# Shaping a minibinder against a GP-PDE domain

The target is a GP-PDE domain-containing protein from Eubacteriales.

Target sequence: MKLIAHRGASLSCPENSLISLVHAAKLGADAVECDIRLSADHVPLIYHDATLERLTGQPLPLAETSYDQIRKALAAAGKDLVTLTDLLAEPDIHTDILLHLKNDPIPNVVLDQLRPAAGRILCGVSSLDALAQVRSFMPDDRILAFVDHWRNVEAFIQKGAGIIRLWEQWLDTMRPADVKAIGPVEVWIMSMQNGSMNGSATSLQHLSDLGADGVLLNDIEMALAWRQVHLQHH

Starting minibinder: MTQAERRRGDITAVMRVRYEESGGTDEADLQAKIDAFFAGTAGVTDQDEVVRILKRVFPDTYFDDYDLDFVASLTVD

Predicted structure:
């Protein structure tokens, strides 16, 4: 079962930072995950929220704020801003990079940077229109659908997503085997337990027993320790 | 526990964590908002309407895209 570091090693390092992503890669994660959003002046940023509020206390919409203002607001809060250019230039990430593309439609400035990097990225998309945009240069097995409801899984598979993300809580209704009966895909799980994506060894064991192909979680160090023990028993 | 009870617990945990992260400290206010959300979403089948209700009930709480999809998908089943 693949282990994907959600926003990097986000329990020990700042989320969506180069240090977080590099650390998770060096620890032995199968992939690192980060989020892409566009600034008001069309700079692709590695940043999760639609606003600056959670990380800076400033209630500014990211899409209505310039790159320089976003950078200054983060710096005042003791945080670095990473651009997509900075990420793709980073020499110490040798894993796959799962990019959650938050803008829909995906801006051309983002697509133009992704095309030359197609061999080292996975594209995470949340709509059939975004799926069609990345399909122009990405094979099925490098596209992950962040499906909004299990009723929509078949549509994403039929349109060429090779990886399907489910919430762990959906597995009461739709299990990895049910998804794989629709088409030849991997199933990756996101877990929300007690309001966090930290994960646990108990959840990882359960998801492995259900045939999950990957898990996206915050506590990558715990997950790698769990896999080390699990691999010895296989 | 039933699936409905597990889903209610999972949704409530997200609401509590985000309420507290957004500066909420009043347990009675939080519980009233939780009760209003579940009362207001009873029989709702549209995920976008669940998201609108969530934001109306919790006007000072930040929910990210994962929170919205998670809560809405578990509510409209």
């Amino acid at each position: 079962m693949k282990l994907i570091a959600h926003r990097g090693a986000s329990l020990s390092c700042p989320e969506n930072s180069l240090i977080s992503l590099v650390h998770a890669a060096k620890l032995g994660a199968d992939a690192v995950e980060c989020d892409i959003r566009l600034s008001a002046d069309h700079v692709p940023l590695i940043y999760h929220d639609a606003t600056l509020e959670r990380l800076t206390g400033q209630p500014l919409p990211l899409a209505e704020t310039s790159y320089d203002q976003i950078r200054k607001a983060l710096a005042a809060a003791g945080k670095d801003l990473v651009t997509l250019t900075d990420l793709l230039a980073e020499p110490d990430i040798h894993t796959d990079i799962l990019l959650h593309l938050k803008n829909d439609p995906i801006p051309n400035v983002v697509l133009d940077q992704l095309r030359p990097a197609a061999g080292r990225i996975l594209c995470g998309v949340s709509s059939l229109d975004a799926l069609a945009q990345v399909r122009s240069f990405m094979p099925d097995d490098r596209i992950l659908a962040f499906v909004d409801h299990w009723r929509n899984v078949e549509a994403f598979i039929q349109k060429g997503a090779g990886i399907i993300r489910l919430w762990e809580q959906w597995l009461d209704t739709m299990r990895p085997a049910d998804v794989k009966a629709i088409g030849p895909v991997e199933v990756w799980i996101m877990s929300m337990q007690n309001g966090s994506m930290n994960g646990s060894a108990t959840s990882l064991q359960h998801l492995s027993d259900l045939g999950a192909d990957g898990v996206l979680l915050n506590d990558i160090e715990m997950a790698l320790a769990w896999r080390q023990v699990h691999l010895q028993h296989h | 526990m039933t699936q409905a009870e597990r889903r209610r617990g999972d949704i409530t945990a997200v609401m509590r964590v985000r309420y507290e992260e957004s500066g909420g400290t009043d347990e009675a206010d939080l519980q009233a908002k939780i009760d209003a959300f579940f009362a207001g979403t009873a029989g709702v089948t549209d995920q976008d309407e669940v998201v609108r209700i969530l934001k109306r009930v919790f006007p000072d709480t930040y929910f990210d895209d994962y929170d919205l999809d998670f809560v809405a998908s578990l509510t409209v089943d």

Every structure and binding outcome here is a computed prediction, not a measurement.

## Helix 4 and the flanking contacts

Does F70->S/D77->Y weaken or strengthen binding to the target? It is predicted to weaken it greatly, leaving no reliable bound structure. In the starting design, F70 on binder helix 4 rests against the target's W167, Q169 and M192, while loop residue D77 only grazes target W150. Serine is too small to cover the ring's patch, a plausible cause, though the two changes are not separated. The starting design remains the current lead.

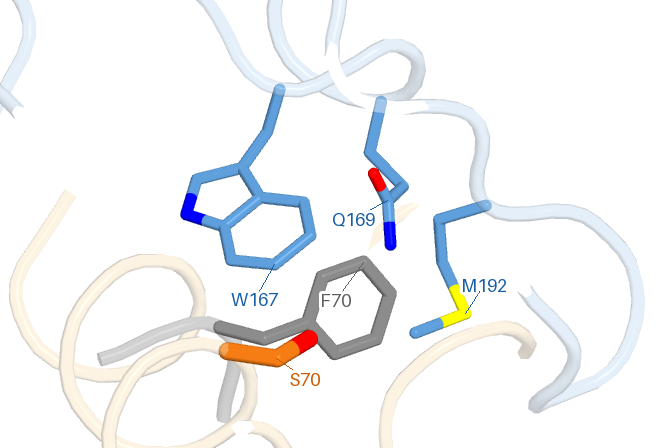
F70->S beside target W167, Q169 and M192, with the old side chain in gray, the new one in orange and target residues in blue. Throughout, dashed lines are the polar contacts of just the one model drawn; the discussion ignores those that don't recur across predictions.

What's the binding outcome of R7->E/Y62->S? No meaningful shift is predicted, so neither change is kept. Binder R7, on helix 1, only brushes the target, while loop residue Y62 leans on target D49 and hydrogen-bonds to the A50 backbone. Neither replacement holds a lasting contact, suggesting that these side chains contribute little.

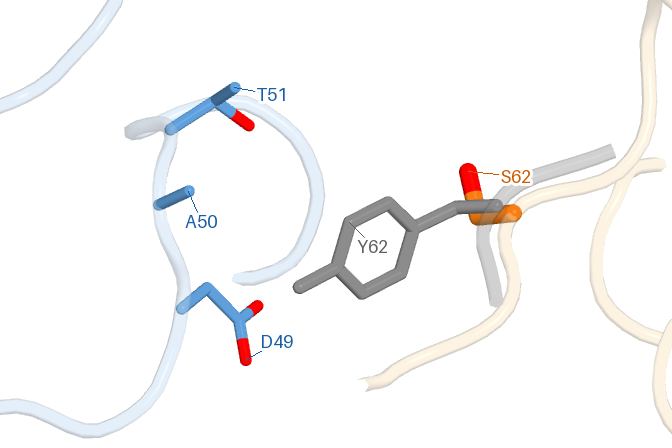
Y62->S near target D49, A50 and T51.

Does V17->Y/S73->H reduce the binder's affinity? Yes, predicted affinity drops sharply, and the model cannot place the binder with confidence. V17 on helix 1 lies against target G195, and S73 on helix 4 nestles against target W170 and hydrogen-bonds to it. Both replacements are bulkier, so either could crowd a close fit.

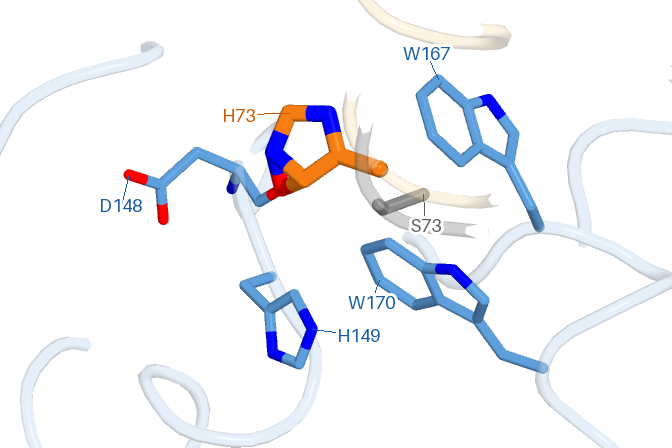
S73->H near target D148, H149, W167 and W170.

## The polar pocket and the W170 edge

How does predicted affinity respond to Q47->M/Y66->E? It rises, and this variant becomes the current lead. Y66 on binder helix 4 fills a pocket lined by target H6, H100, F146, W167, M190 and M197. Glutamate gives up some of that packing but forms a salt bridge with target R7 and hydrogen bonds with target H6 and H48. This pocket appears to suit an anion, despite the target's acidic D35 nearby.

On helix 3, M47 trades glutamine's hydrogen bond to the target D148 backbone for packing against D148, and still touches H149. Either change could contribute to the gain.

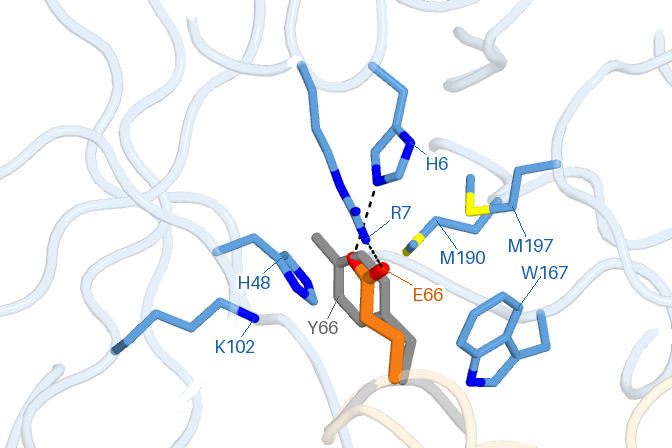
Y66->E among target H6, R7, H48, K102, W167, M190 and M197.

Were the binder to carry Q3->H/S73->L, how would it fare against the current lead? Likely far worse. Leucine touches target H149 and W170 but cannot make serine's hydrogen bond to W170. On helix 1, position 3 switches its hydrogen bond from target T173 to D172, and binder R7 also lets go of T173. Both larger replacements for S73 accompany steep losses, hinting that a small polar residue fits best.

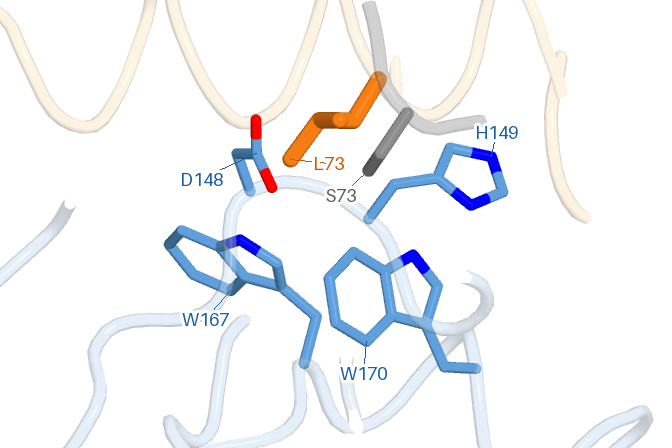
S73->L near target D148, H149, W167 and W170.

## Along helix 1

Does V14->Y/R18->N strengthen or weaken binding? Neither; predicted binding is steady, and the current lead stays. Y14 keeps valine's contact with target M192 and extends to G195, while the shorter N18 loses arginine's hydrogen bond to the G195 backbone. The effects may cancel, or both may be small.

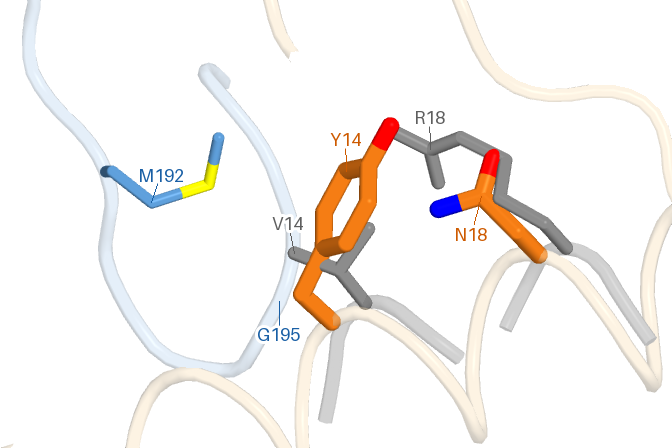
V14->Y and R18->N beside target M192 and G195.

What comes of R6->M/R7->I? Predicted binding hardly moves. The binder loses R6's salt bridge to target D172 and R7's hydrogen bond to target T173, and neither hydrophobic replacement settles on the target. Binder Q3 and D10 pick up hydrogen bonds to D172 and Q169, respectively, which may compensate.

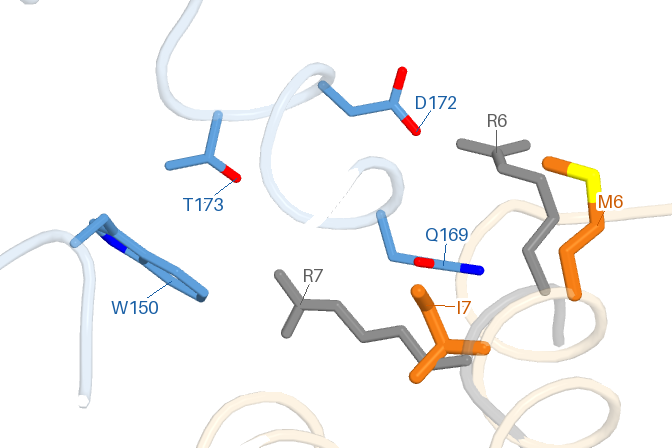
R6->M and R7->I near target W150, Q169, D172 and T173.

## Around target W167 and Q169

Does R7->E/F70->W lower affinity? No, predicted affinity seems steady. Tryptophan covers the same target residues as phenylalanine, W167, Q169 and M192, and adds a hydrogen bond to Q169. Binder E7 drops the bond to target T173, and binder D10 and A13 lose their packing. Another large aromatic seems acceptable at 70, but with no net gain, F70 stays.

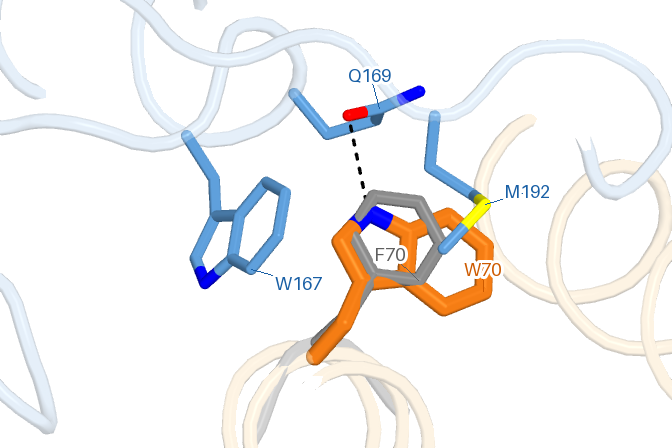
F70->W against target W167, Q169 and M192.

What happens to predicted affinity with F70->V/V76->W? It falls steeply. Valine reaches the same target residues as F70, with much less surface to offer. In the binder's terminal loop, W76 gains contacts with target H149, W150 and W170, but binder S73 loses its hold on W170 and E66 its hydrogen bond to target H48. The missing ring, the disturbed S73 contact or both may be responsible.

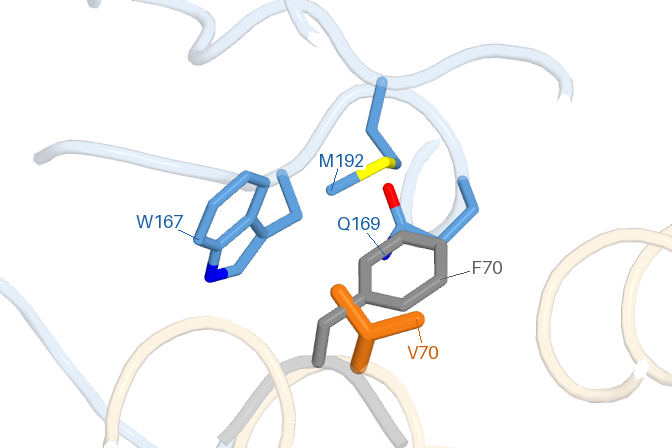
F70->V against target W167, Q169 and M192.

How would a binder carrying R7->H/D69->E compare with the current lead? It is expected to bind better, and both changes carry forward. D69 on helix 4 only skims target D148 and W167. Glutamate, one carbon longer, forms a salt bridge with target R165, hydrogen-bonds to W167 and lies against D148.

Binder H7 exchanges arginine's bond to target T173 for hydrogen bonds to D172 and the Q169 backbone, and rests on Q169. Both new side chains engage more of the target, so the credit cannot be assigned to one.

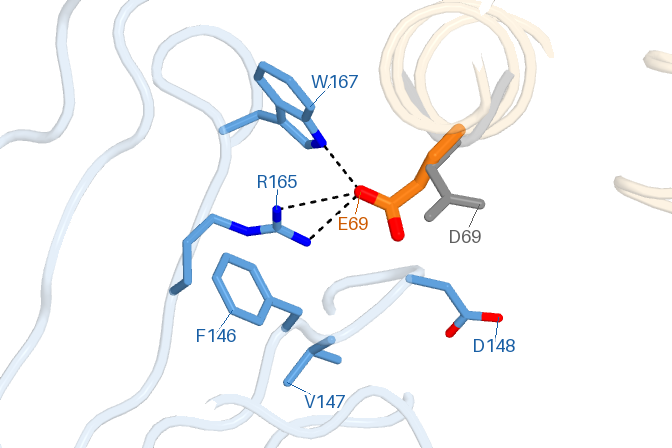
D69->E near target F146, V147, D148, R165 and W167.

## The pocket rim and the N194–G195 loop

Does R18->L/D65->N weaken or strengthen binding? Neither, according to the prediction. L18 cannot make the hydrogen bond to target G195, and neutral N65 on helix 4 gives up aspartate's salt bridges with target R37 and K102. Binder D64 switches its salt bridge from target R7 to R37, which may soften the loss.

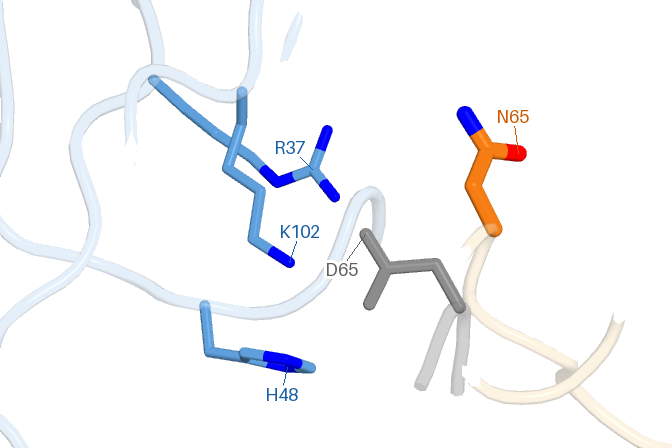
D65->N near target R37, H48 and K102.

What's the outcome for binding with V17->N/D65->L? A reduction is predicted, so the current lead stands. N17 gains a hydrogen bond to the target N194 backbone, while L65 loses both salt bridges and only brushes target R37 and H48. Since the N65 variant tolerates losing the charge, likelier explanations are a greasy side chain on a polar rim or a cost from replacing V17.

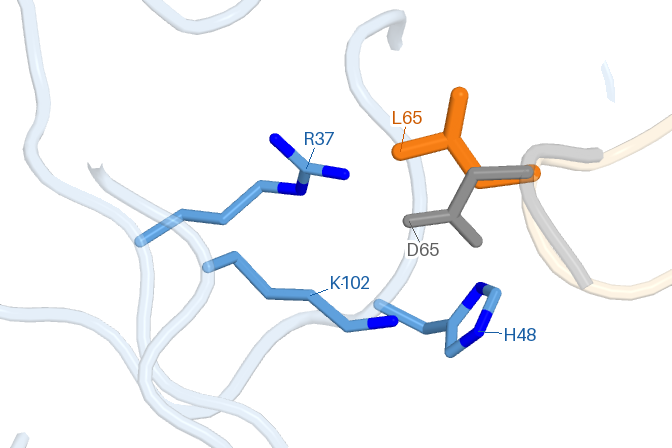
D65->L near target R37, H48 and K102.

Does A13->G/Y62->L cost the binder affinity? No, computed affinity stays about level. Glycine on helix 1 loses most of alanine's contact with target N194, and L62 rests on target E53 where tyrosine meets D49. As with serine at 62, the aromatic ring seems dispensable.

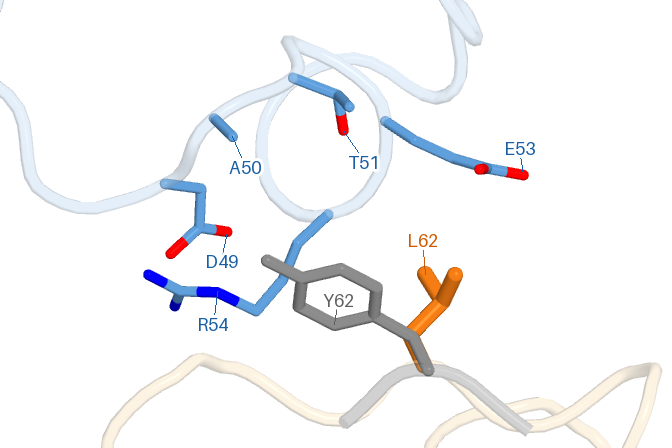
Y62->L near target D49, A50, T51, E53 and R54.

## The pocket and the adjoining patch

Which way does predicted affinity move with M47->K/E66->K? It plunges, and no dependable complex emerges. Lysine at 66 would put a positive charge where glutamate pairs with target R7, so repulsion is a reasonable explanation. K47 also replaces the methionine lying on target D148 and H149, and may share the blame.

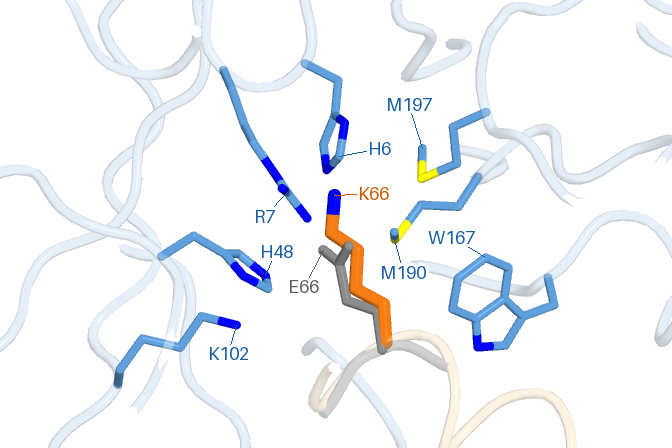
E66->K, laid onto the earlier design's pose, among target H6, R7, H48, K102, W167, M190 and M197.

If the binder carried D64->Y/F70->K, how would it fare? Likely far worse than the current lead, with no trustworthy binding arrangement. Loop residue D64 pairs with target R7 and rests on H48, and tyrosine removes its charge. Lysine replaces the ring at 70 with a flexible, charged chain. The result fits a need for an aromatic there, although D64 may matter too.

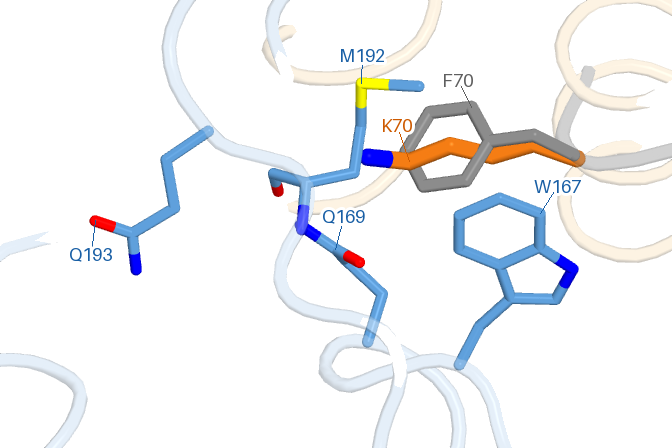
F70->K, laid onto the earlier design's pose, near target W167, Q169, M192 and Q193.

Does T12->V/F70->W strengthen or weaken binding? Neither; it is modelled as steady, and the changes are not kept. Position 12 on helix 1 has no lasting target contact with either residue. W70 again preserves the packing and hydrogen-bonds to target Q169, while binder H7 loses its bond to target D172. Tryptophan looks like an even substitute for phenylalanine.

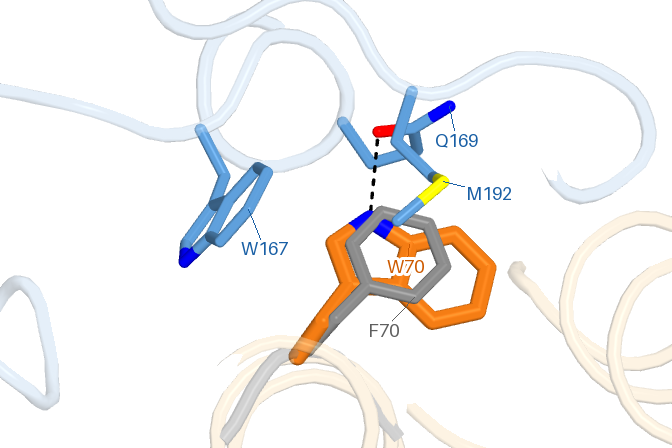
F70->W beside target W167, Q169 and M192.

What does M47->Q/E66->P do to binding? A reduction is predicted. Q47 restores the starting hydrogen bond to the target D148 backbone. Proline still touches target H48 and W167, but lacks glutamate's salt bridge to R7 and hydrogen bond to H6, and may strain helix 4. This is consistent with the pocket preferring an acid, though the loss of M47 could also contribute.

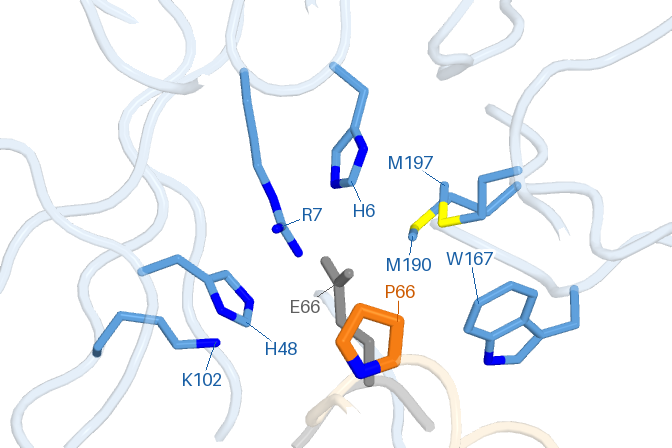
E66->P among target H6, R7, H48, K102, W167, M190 and M197.

## What the target wants from a binder

The best design carries R7->H/Q47->M/Y66->E/D69->E. It is predicted to bind far better than the starting design, with a confidently modelled interface.

Final sequence: MTQAERHRGDITAVMRVRYEESGGTDEADLQAKIDAFFAGTAGVTDMDEVVRILKRVFPDTYFDDEDLEFVASLTVD

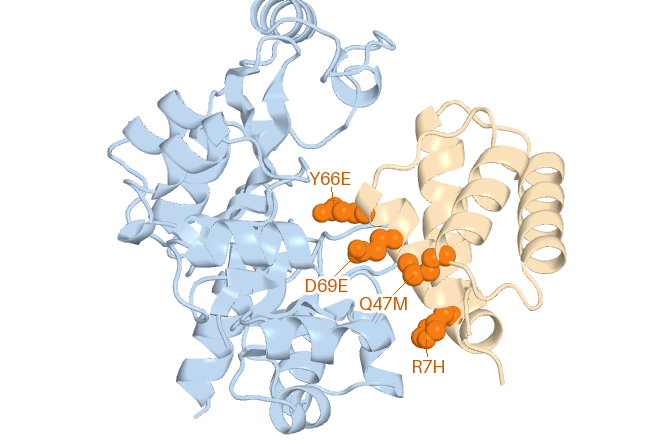
The whole final complex, with the target in pale blue, the binder in pale orange and side chains that differ from the start as orange spheres.

The predictions favor an interface built on binder helix 4. They favor glutamate at 66 for target H6 and R7, and glutamate at 69 to reach target R165 and W167. Position 70 does best with phenylalanine or tryptophan across target W167, Q169 and M192, and position 73 with a small serine that hydrogen-bonds to target W170.

Around this core, binder H7 meets target Q169 and D172, M47 lies on target D148 and H149, and D64 and D65 face the pocket's basic rim, where asparagine is also tolerated at 65. Binder positions 6, 12, 13, 14, 18 and 62 appear more forgiving.

Because every change comes paired with another, these preferences are inferences. The predictions argue against small or charged residues at 70, bulk at 73, and lysine or proline at 66, and more tentatively against leucine at 65 or replacing D64 or V17.